User: The target is a bacterial nucleotidyltransferase domain protein.

Target sequence: MSRTALELTTEEWRAYRPIQKPSEPQAEERFGQAWEIACRAARLLRERFGATRVVIFGSLAHRTRFHPWSDIDLAAWGIPAAQFYRAVAAVTGLTPDFEVSLVDPEGCRPAVQESIEREGVDL

Starting minibinder: SEAEAREANRRVTELIDELKETPRSDVERARELLREIQRIVARNLDLYKGYDIEIWMRDGGDVGRLALIIDREGRLYLEQVQ

This is the structural model for those sequences.
């Protein structure tokens, strides 16, 4: 029987530790894989959640800033707020190989809004 | 309402982002963040119940995958994901 997160003891909490990832993934292949995942996410967001615009931003928008462990940063417009975390769950579950982040451009920090506007790449 | 849902989403996102950046050694801060997330979820079950939101935790440069699971009753669970 599982404990809830708030029922974990200090010892049980300590058992949840990050696993260090290998240091030598193939960066070129991962960049292409990341873009493929982003395109699949954009399609899912449009088809299932009503997104009207989807943008990549962050390190994936700039090939020279991409690291093998870079996350995929997406922004989407048009998703009803009541459905937003359903959309988050759907895109974060697309792959075990990349962290996918979804931002609501109407509810994010001004610095993130500026990043999306300045460097965003429409999908 | 749309405005209420958007505000709840904003708060939950802020708390999850902070949890992702909280060192594993800071157990009390992690518990604080989880309590706040639980409060928002409990008041807004229809927005959040029944979803697995994968979060990527960082600790000293290492990155690991955890799932934050929200069951049908709004209870929060953590599971290590490979």
């Amino acid at each position: 029987m599982s404990r809830t997160a708030l029922e974990l003891t200090t010892e049980e909490w300590r058992a949840y530790r990050p696993i260090q990832k290998p240091s030598e993934p193939q960066a070129e292949e991962r960049f292409g894989q990341a873009w493929e995942i982003a395109c699949r996410a954009a399609r899912l967001l449009r088809e299932r959640f009503g997104a009207t615009r989807v943008v990549i931003f962050g390190s994936l928008a700039h090939r020279t800033r991409f690291h093998p462990w870079s996350d995929i940063d997406l922004a989407a417009w048009g998703i009803p707020a009541a459905q937003f975390y359903r959309a988050v769950a759907a895109v974060t579950g697309l792959t075990p190989d990349f962290e996918v982040s979804l931002v609501d451009p109407e509810g994010c920090r001004p610095a993130v809004q500026e990043s999306i506007e300045r460097e965003g790449v429409d999908l | 309402s749309e405005a209420e849902a958007r505000e709840a989403n904003r708060r939950v996102t802020e708390l999850i982002d902070e949890l992702k950046e909280t060192p594993r050694s800071d157990v009390e801060r992690a518990r604080e963040l989880l309590r706040e997330i639980q409060r928002i979820v409990a008041r807004n079950l229809d927005l959040y119940k029944g979803y697995d939101i994968e979060i990527w935790m960082r600790d000293g440069g290492d990155v690991g995958r955890l799932a934050l699971i929200i069951d049908r009753e709004g209870r929060l669970y953590l599971e290590q994901v490979q």

Reply: All structures and effects of edits discussed here are inferred from computer predictions, not measured.

User: With the starting binder as the template, what does A30V do?

Reply: This candidate scores about level with the template, so the edit is not kept. In the binder's second helix, alanine and valine both rest against target W13. Binder R24 gains a backbone hydrogen bond to that tryptophan while binder L34 loses touch with it, and the larger side chain brings no net benefit.

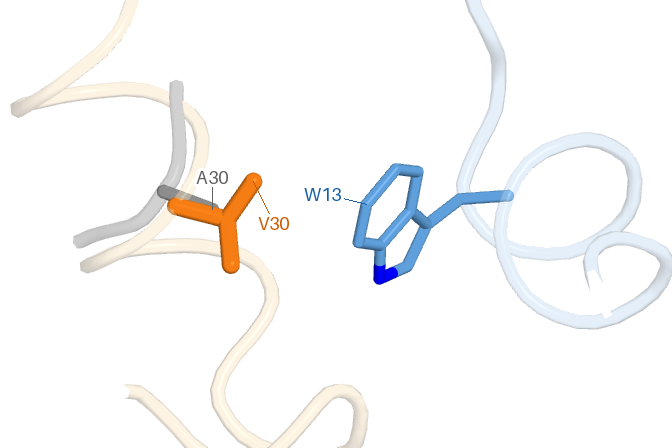
A30V beside target W13, with the old side chain in gray, the new one in orange and target residues in blue. Each close-up shows one of several predicted models, with close polar atoms joined by dashes; the text goes by what most predictions agree on, which may be fewer bonds.

User: What about V12T, in the first helix?

Reply: Predicted binding is essentially unchanged, and the template keeps valine. Threonine has a similar branched shape and still lies against target Y85, which may be why its hydroxyl is tolerated. A hydrogen bond also appears between the backbone of binder E54 and target T92.

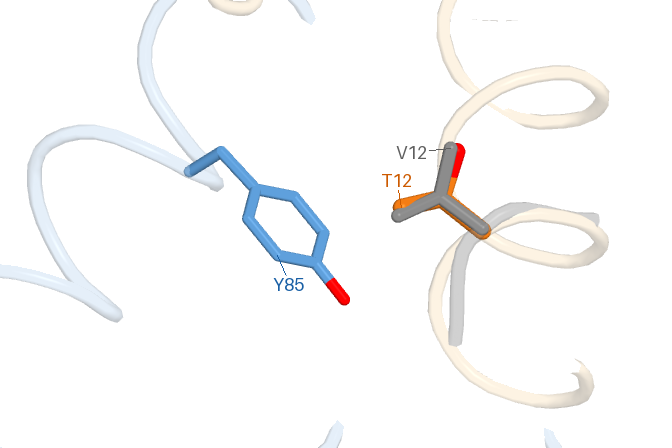
V12T next to target Y85.

User: And N9F, in the same helix?

Reply: It scores far below the template and is dropped. Binder N9 hydrogen-bonds to the backbone of target A81 and sits against target Y85. Phenylalanine cannot make that bond and may be too large for the space. The candidate cannot be placed reliably on the target, so its contacts are unknown.

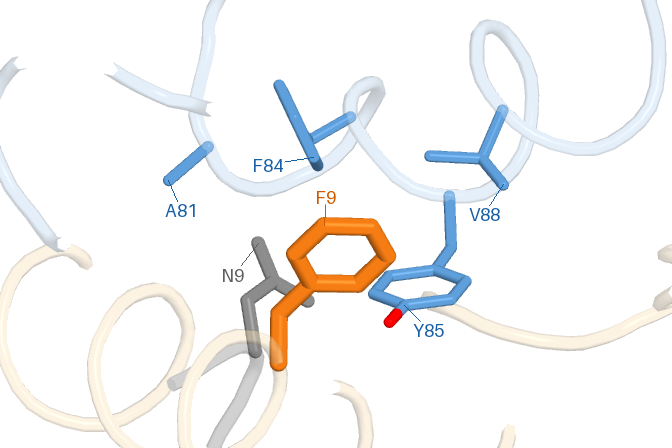
N9F laid onto the template's pose, with target A81, F84, Y85 and V88.

User: How does D46N fare?

Reply: No real change in affinity is expected, and D46 stays. Neither aspartate nor asparagine makes a consistent contact with the target from this binder loop, so the charge here seems to matter little.

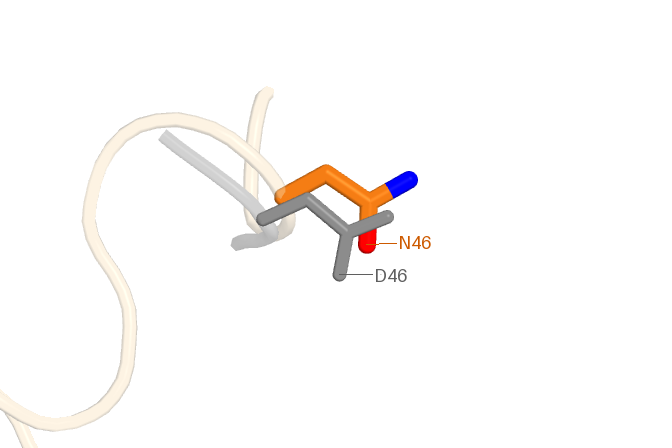
D46N, with no target residue near enough to be drawn.

User: What happens next door with L47V?

Reply: Predicted binding is weaker, so leucine is retained. Both side chains touch target A82 from the loop, and the candidate adds a backbone hydrogen bond from binder K49 to target R86. The shorter valine may fit less snugly, but the contacts do not clearly explain the decline.

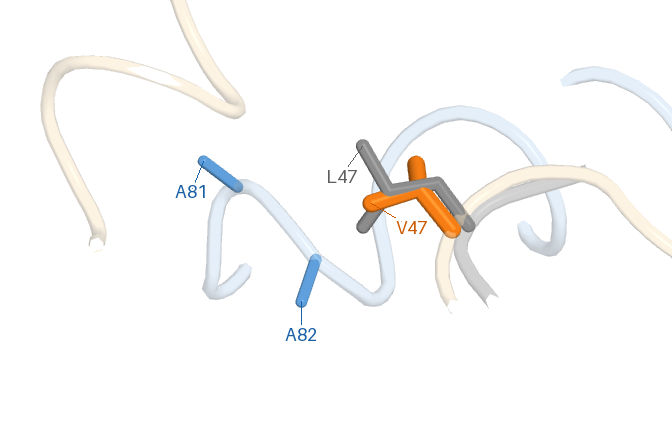
L47V near target A81 and A82.

User: Back in the first helix, what does R6W do?

Reply: This edit is expected to reduce affinity and is left out. Binder R6 forms salt bridges with target D104 and E106. Tryptophan instead leans on target A81, F84 and D104, while binder E2 and A5 lose their packing against A81. The ring apparently cannot make up for a positive charge facing an acidic loop.

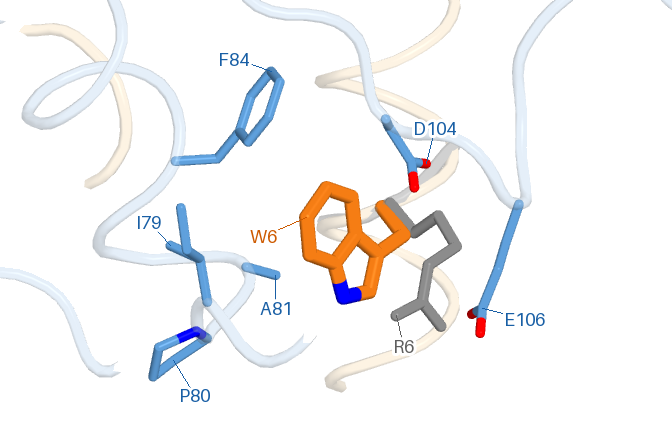
R6W among target A81, F84, D104 and E106.

User: How about E2F, near the start of that helix?

Reply: The candidate scores below the template, which stays as it is. Binder E2 touches target A81 and hydrogen-bonds to its backbone, whereas phenylalanine keeps only the packing. Farther away, binder L78 stops packing against target Y16, and the backbone of binder E54 bonds to target T92. The cost could come from the missing bond to A81 or from accommodating a bulky ring.

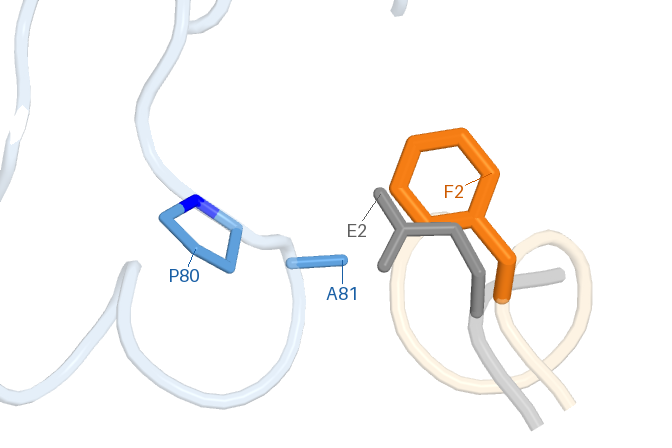
E2F beside target P80 and A81.

User: What is predicted for K20Y?

Reply: Much weaker binding is predicted, so lysine stays. From the first helix, binder K20 forms a salt bridge with target E99, which the uncharged tyrosine only grazes. The second helix also gives up contacts with target A5, L6 and T10. A new salt bridge between binder D17 and target R109 does not compensate, suggesting that the pairing with E99 helps seat the binder.

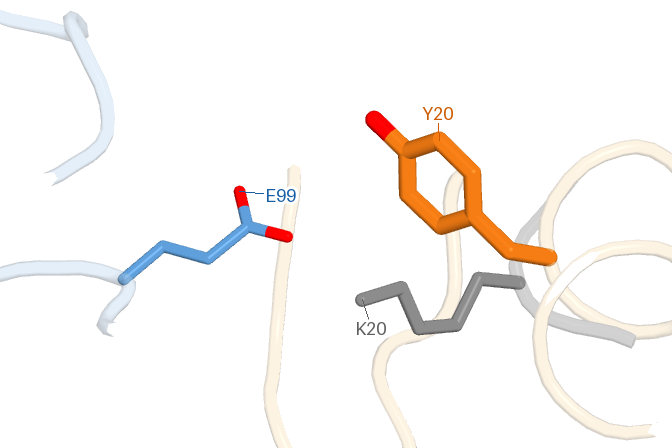
K20Y with target E99.

User: Does A5V on the binder change anything?

Reply: It scores about the same as the template and is not adopted. Valine meets target A81 from the first helix, as alanine does. Binder R6 now touches A81 too, and the E54 backbone bond to target T92 appears again, while binder E2 loses its hydrogen bond to A81. There seems to be room for a little more bulk, but no reward for it.

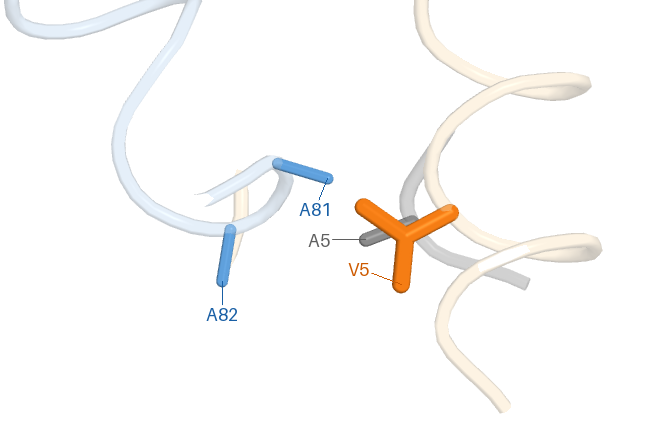
Binder edit A5V next to target A81 and A82.

User: Moving to the first strand, what about W56N?

Reply: Affinity is expected to fall, and the template keeps tryptophan. Binder W56 lies across target F98 and E99, but the small, polar asparagine reaches only E99. Contacts also shift around target W13, which gains binder T22 and P23 and loses L34. The broad ring probably covers this target loop in a way an amide cannot.

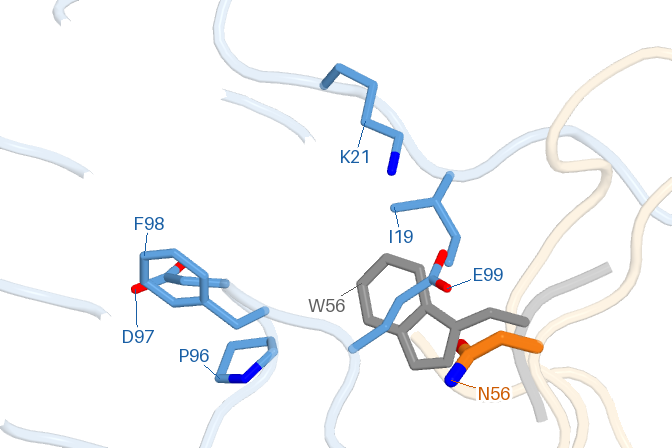
W56N with nearby target residues, including P96, D97, F98 and E99.

User: What does reversing a charge with E2K do?

Reply: Predicted binding holds about steady, and the template is unchanged. Lysine hardly reaches target A81 and lacks the glutamate's hydrogen bond, while binder E54 again bonds to target T92 through its backbone. Since E2K and E2F both give up the bond to A81, the decline with E2F more likely reflects the aromatic ring than the missing bond.

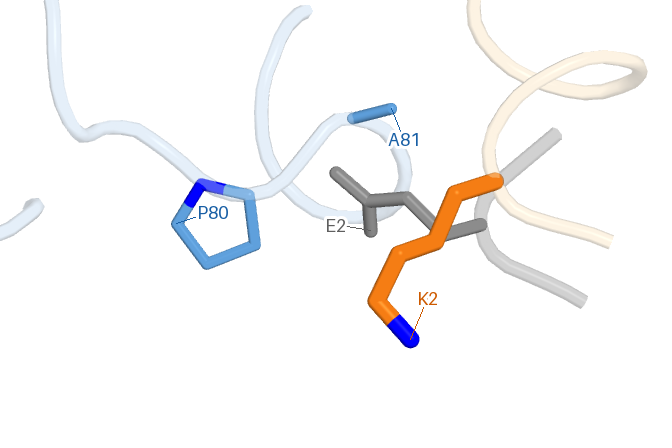
E2K beside target P80 and A81.

User: And Y48I, in the loop before the first strand?

Reply: This candidate scores far below the template and is set aside. Binder Y48 packs against target Y85, which isoleucine scarcely brushes. Binder E2 and A5 also stop packing on target A81, and new polar contacts, from binder N9 to Y85 and binder E14 to target R109, do not offset the losses. The tyrosine's reach and flat face appear important here.

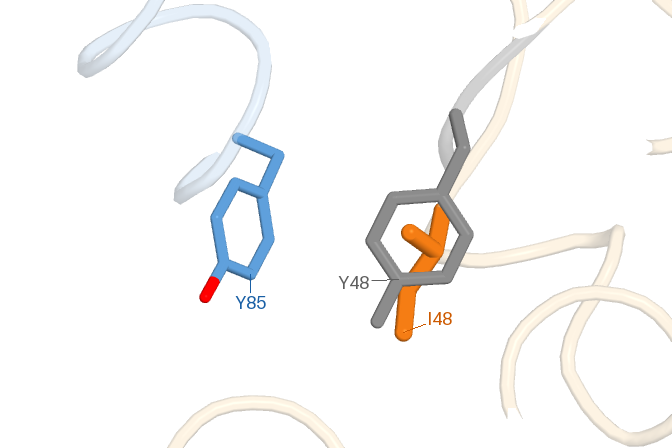
Y48I next to target Y85.

User: How does N9Y compare with the template?

Reply: It is expected to reduce affinity sharply, so N9 remains. As with phenylalanine, no dependable bound arrangement emerges to compare with the asparagine's contacts at target A81 and Y85. The tyrosine hydroxyl offers no rescue, which suggests that this site needs a compact side chain and cannot house a ring.

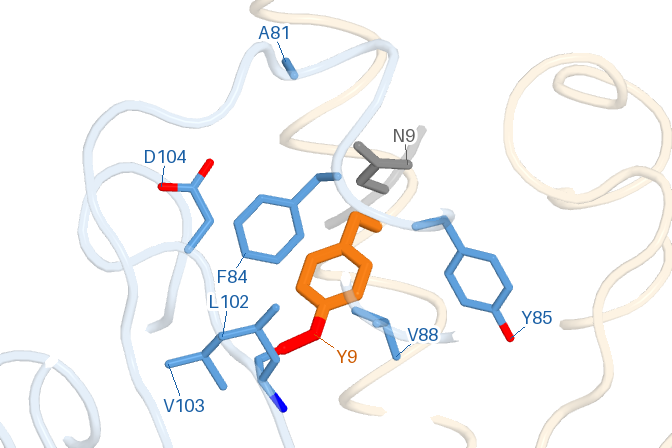
N9Y with surrounding target residues, including A81, F84, Y85 and V88.

User: What about E54I, in the first strand?

Reply: It scores above the template, and this candidate becomes the new template. Glutamate makes only glancing contact with target T92, whereas isoleucine packs against it and forms a backbone hydrogen bond with it. Binder R75 meanwhile loses contact with target T4.

The same backbone bond appears with V12T, E2F, A5V and E2K without any improvement, so the side chain is the likelier cause. Isoleucine is branched near the backbone, which suits a strand, and offers a nonpolar surface to the threonine's methyl group.

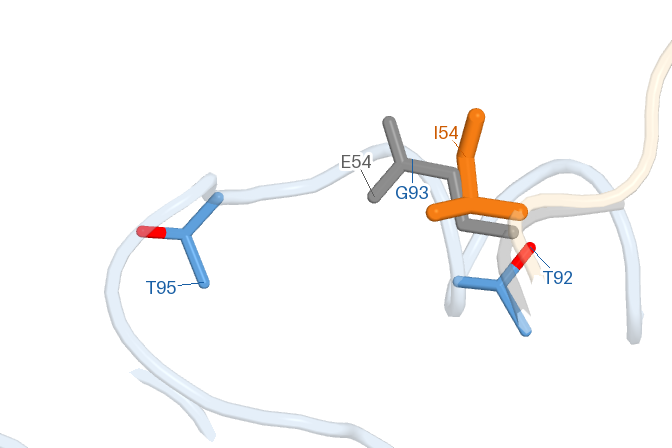
E54I near target T92, G93 and T95.

User: On that template, what does Y51L do?

Reply: Predicted binding is stronger, so Y51L joins E54I in the template. From the first strand, leucine touches the same target residues as tyrosine: Y85, R86 and A89. Elsewhere, the backbone of binder D46 gains a hydrogen bond to R86, and binder R75 returns to target T4. The smaller side chain may let the neighboring loop settle against the target helix.

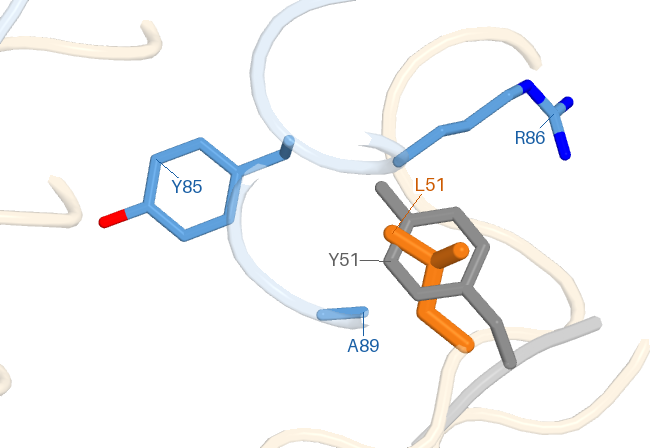
Y51L against target Y85, R86 and A89.

User: And R24K, in the loop between the helices?

Reply: The candidate scores on a par with the template, so arginine stays. Binder R24 hydrogen-bonds to target W13 and to the backbone of target R14 and Y16, and lies along Y16 and R17. Lysine loses those bonds and packs against R14 and Y16. New contacts, from binder L34 to W13 and binder E79 to target M1, may compensate, or the bonds may contribute little.

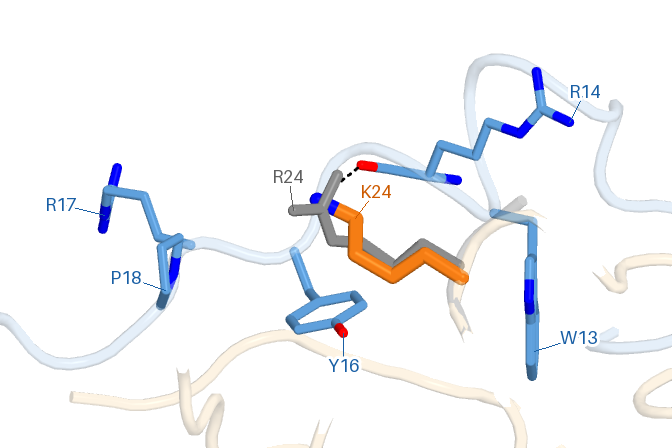
R24K with target W13, R14, Y16, R17 and P18.

User: Which design comes out best overall?

Reply: The one carrying E54I and Y51L, which scores far above the starting binder and has a confidently predicted interface.

Its sequence: SEAEAREANRRVTELIDELKETPRSDVERARELLREIQRIVARNLDLYKGLDIIIWMRDGGDVGRLALIIDREGRLYLEQVQ

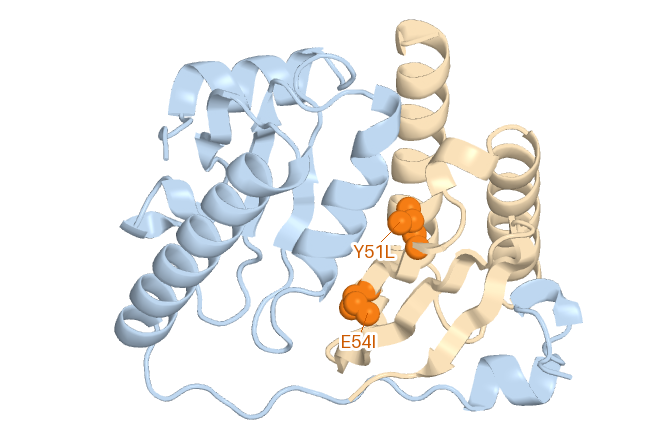
The whole final complex, with the target in pale blue, the binder in pale orange and the side chains changed by E54I and Y51L as orange spheres.

User: So what does this target want from a binder?

Reply: The predictions favor a close fit along the target helix from A81 to T92. Around target Y85, that means a compact, hydrogen-bonding asparagine at binder position 9 and an aromatic tyrosine at 48. Beside them, medium-sized aliphatic side chains are preferred: leucine at 47 against target A82, leucine at 51 against Y85, R86 and A89, and isoleucine at 54 against T92.

The target's acidic loop residues favor positive partners, with binder R6 facing D104 and E106 and binder K20 facing E99. Nearby, the broad ring of binder W56 covers target P96 through E99. The modelled interface also includes nonpolar binder residues around target W13 and a backbone pairing between binder L76 and target A5, though these edits say little about their importance.

The predictions argue against aromatic rings at binder positions 2, 6, 9 and 20, especially the last two, and against smaller side chains at 47, 48 and 56. Conservative edits at binder positions 5, 12, 24, 30 and 46, or lysine at 2, are tolerated but are not expected to enhance affinity.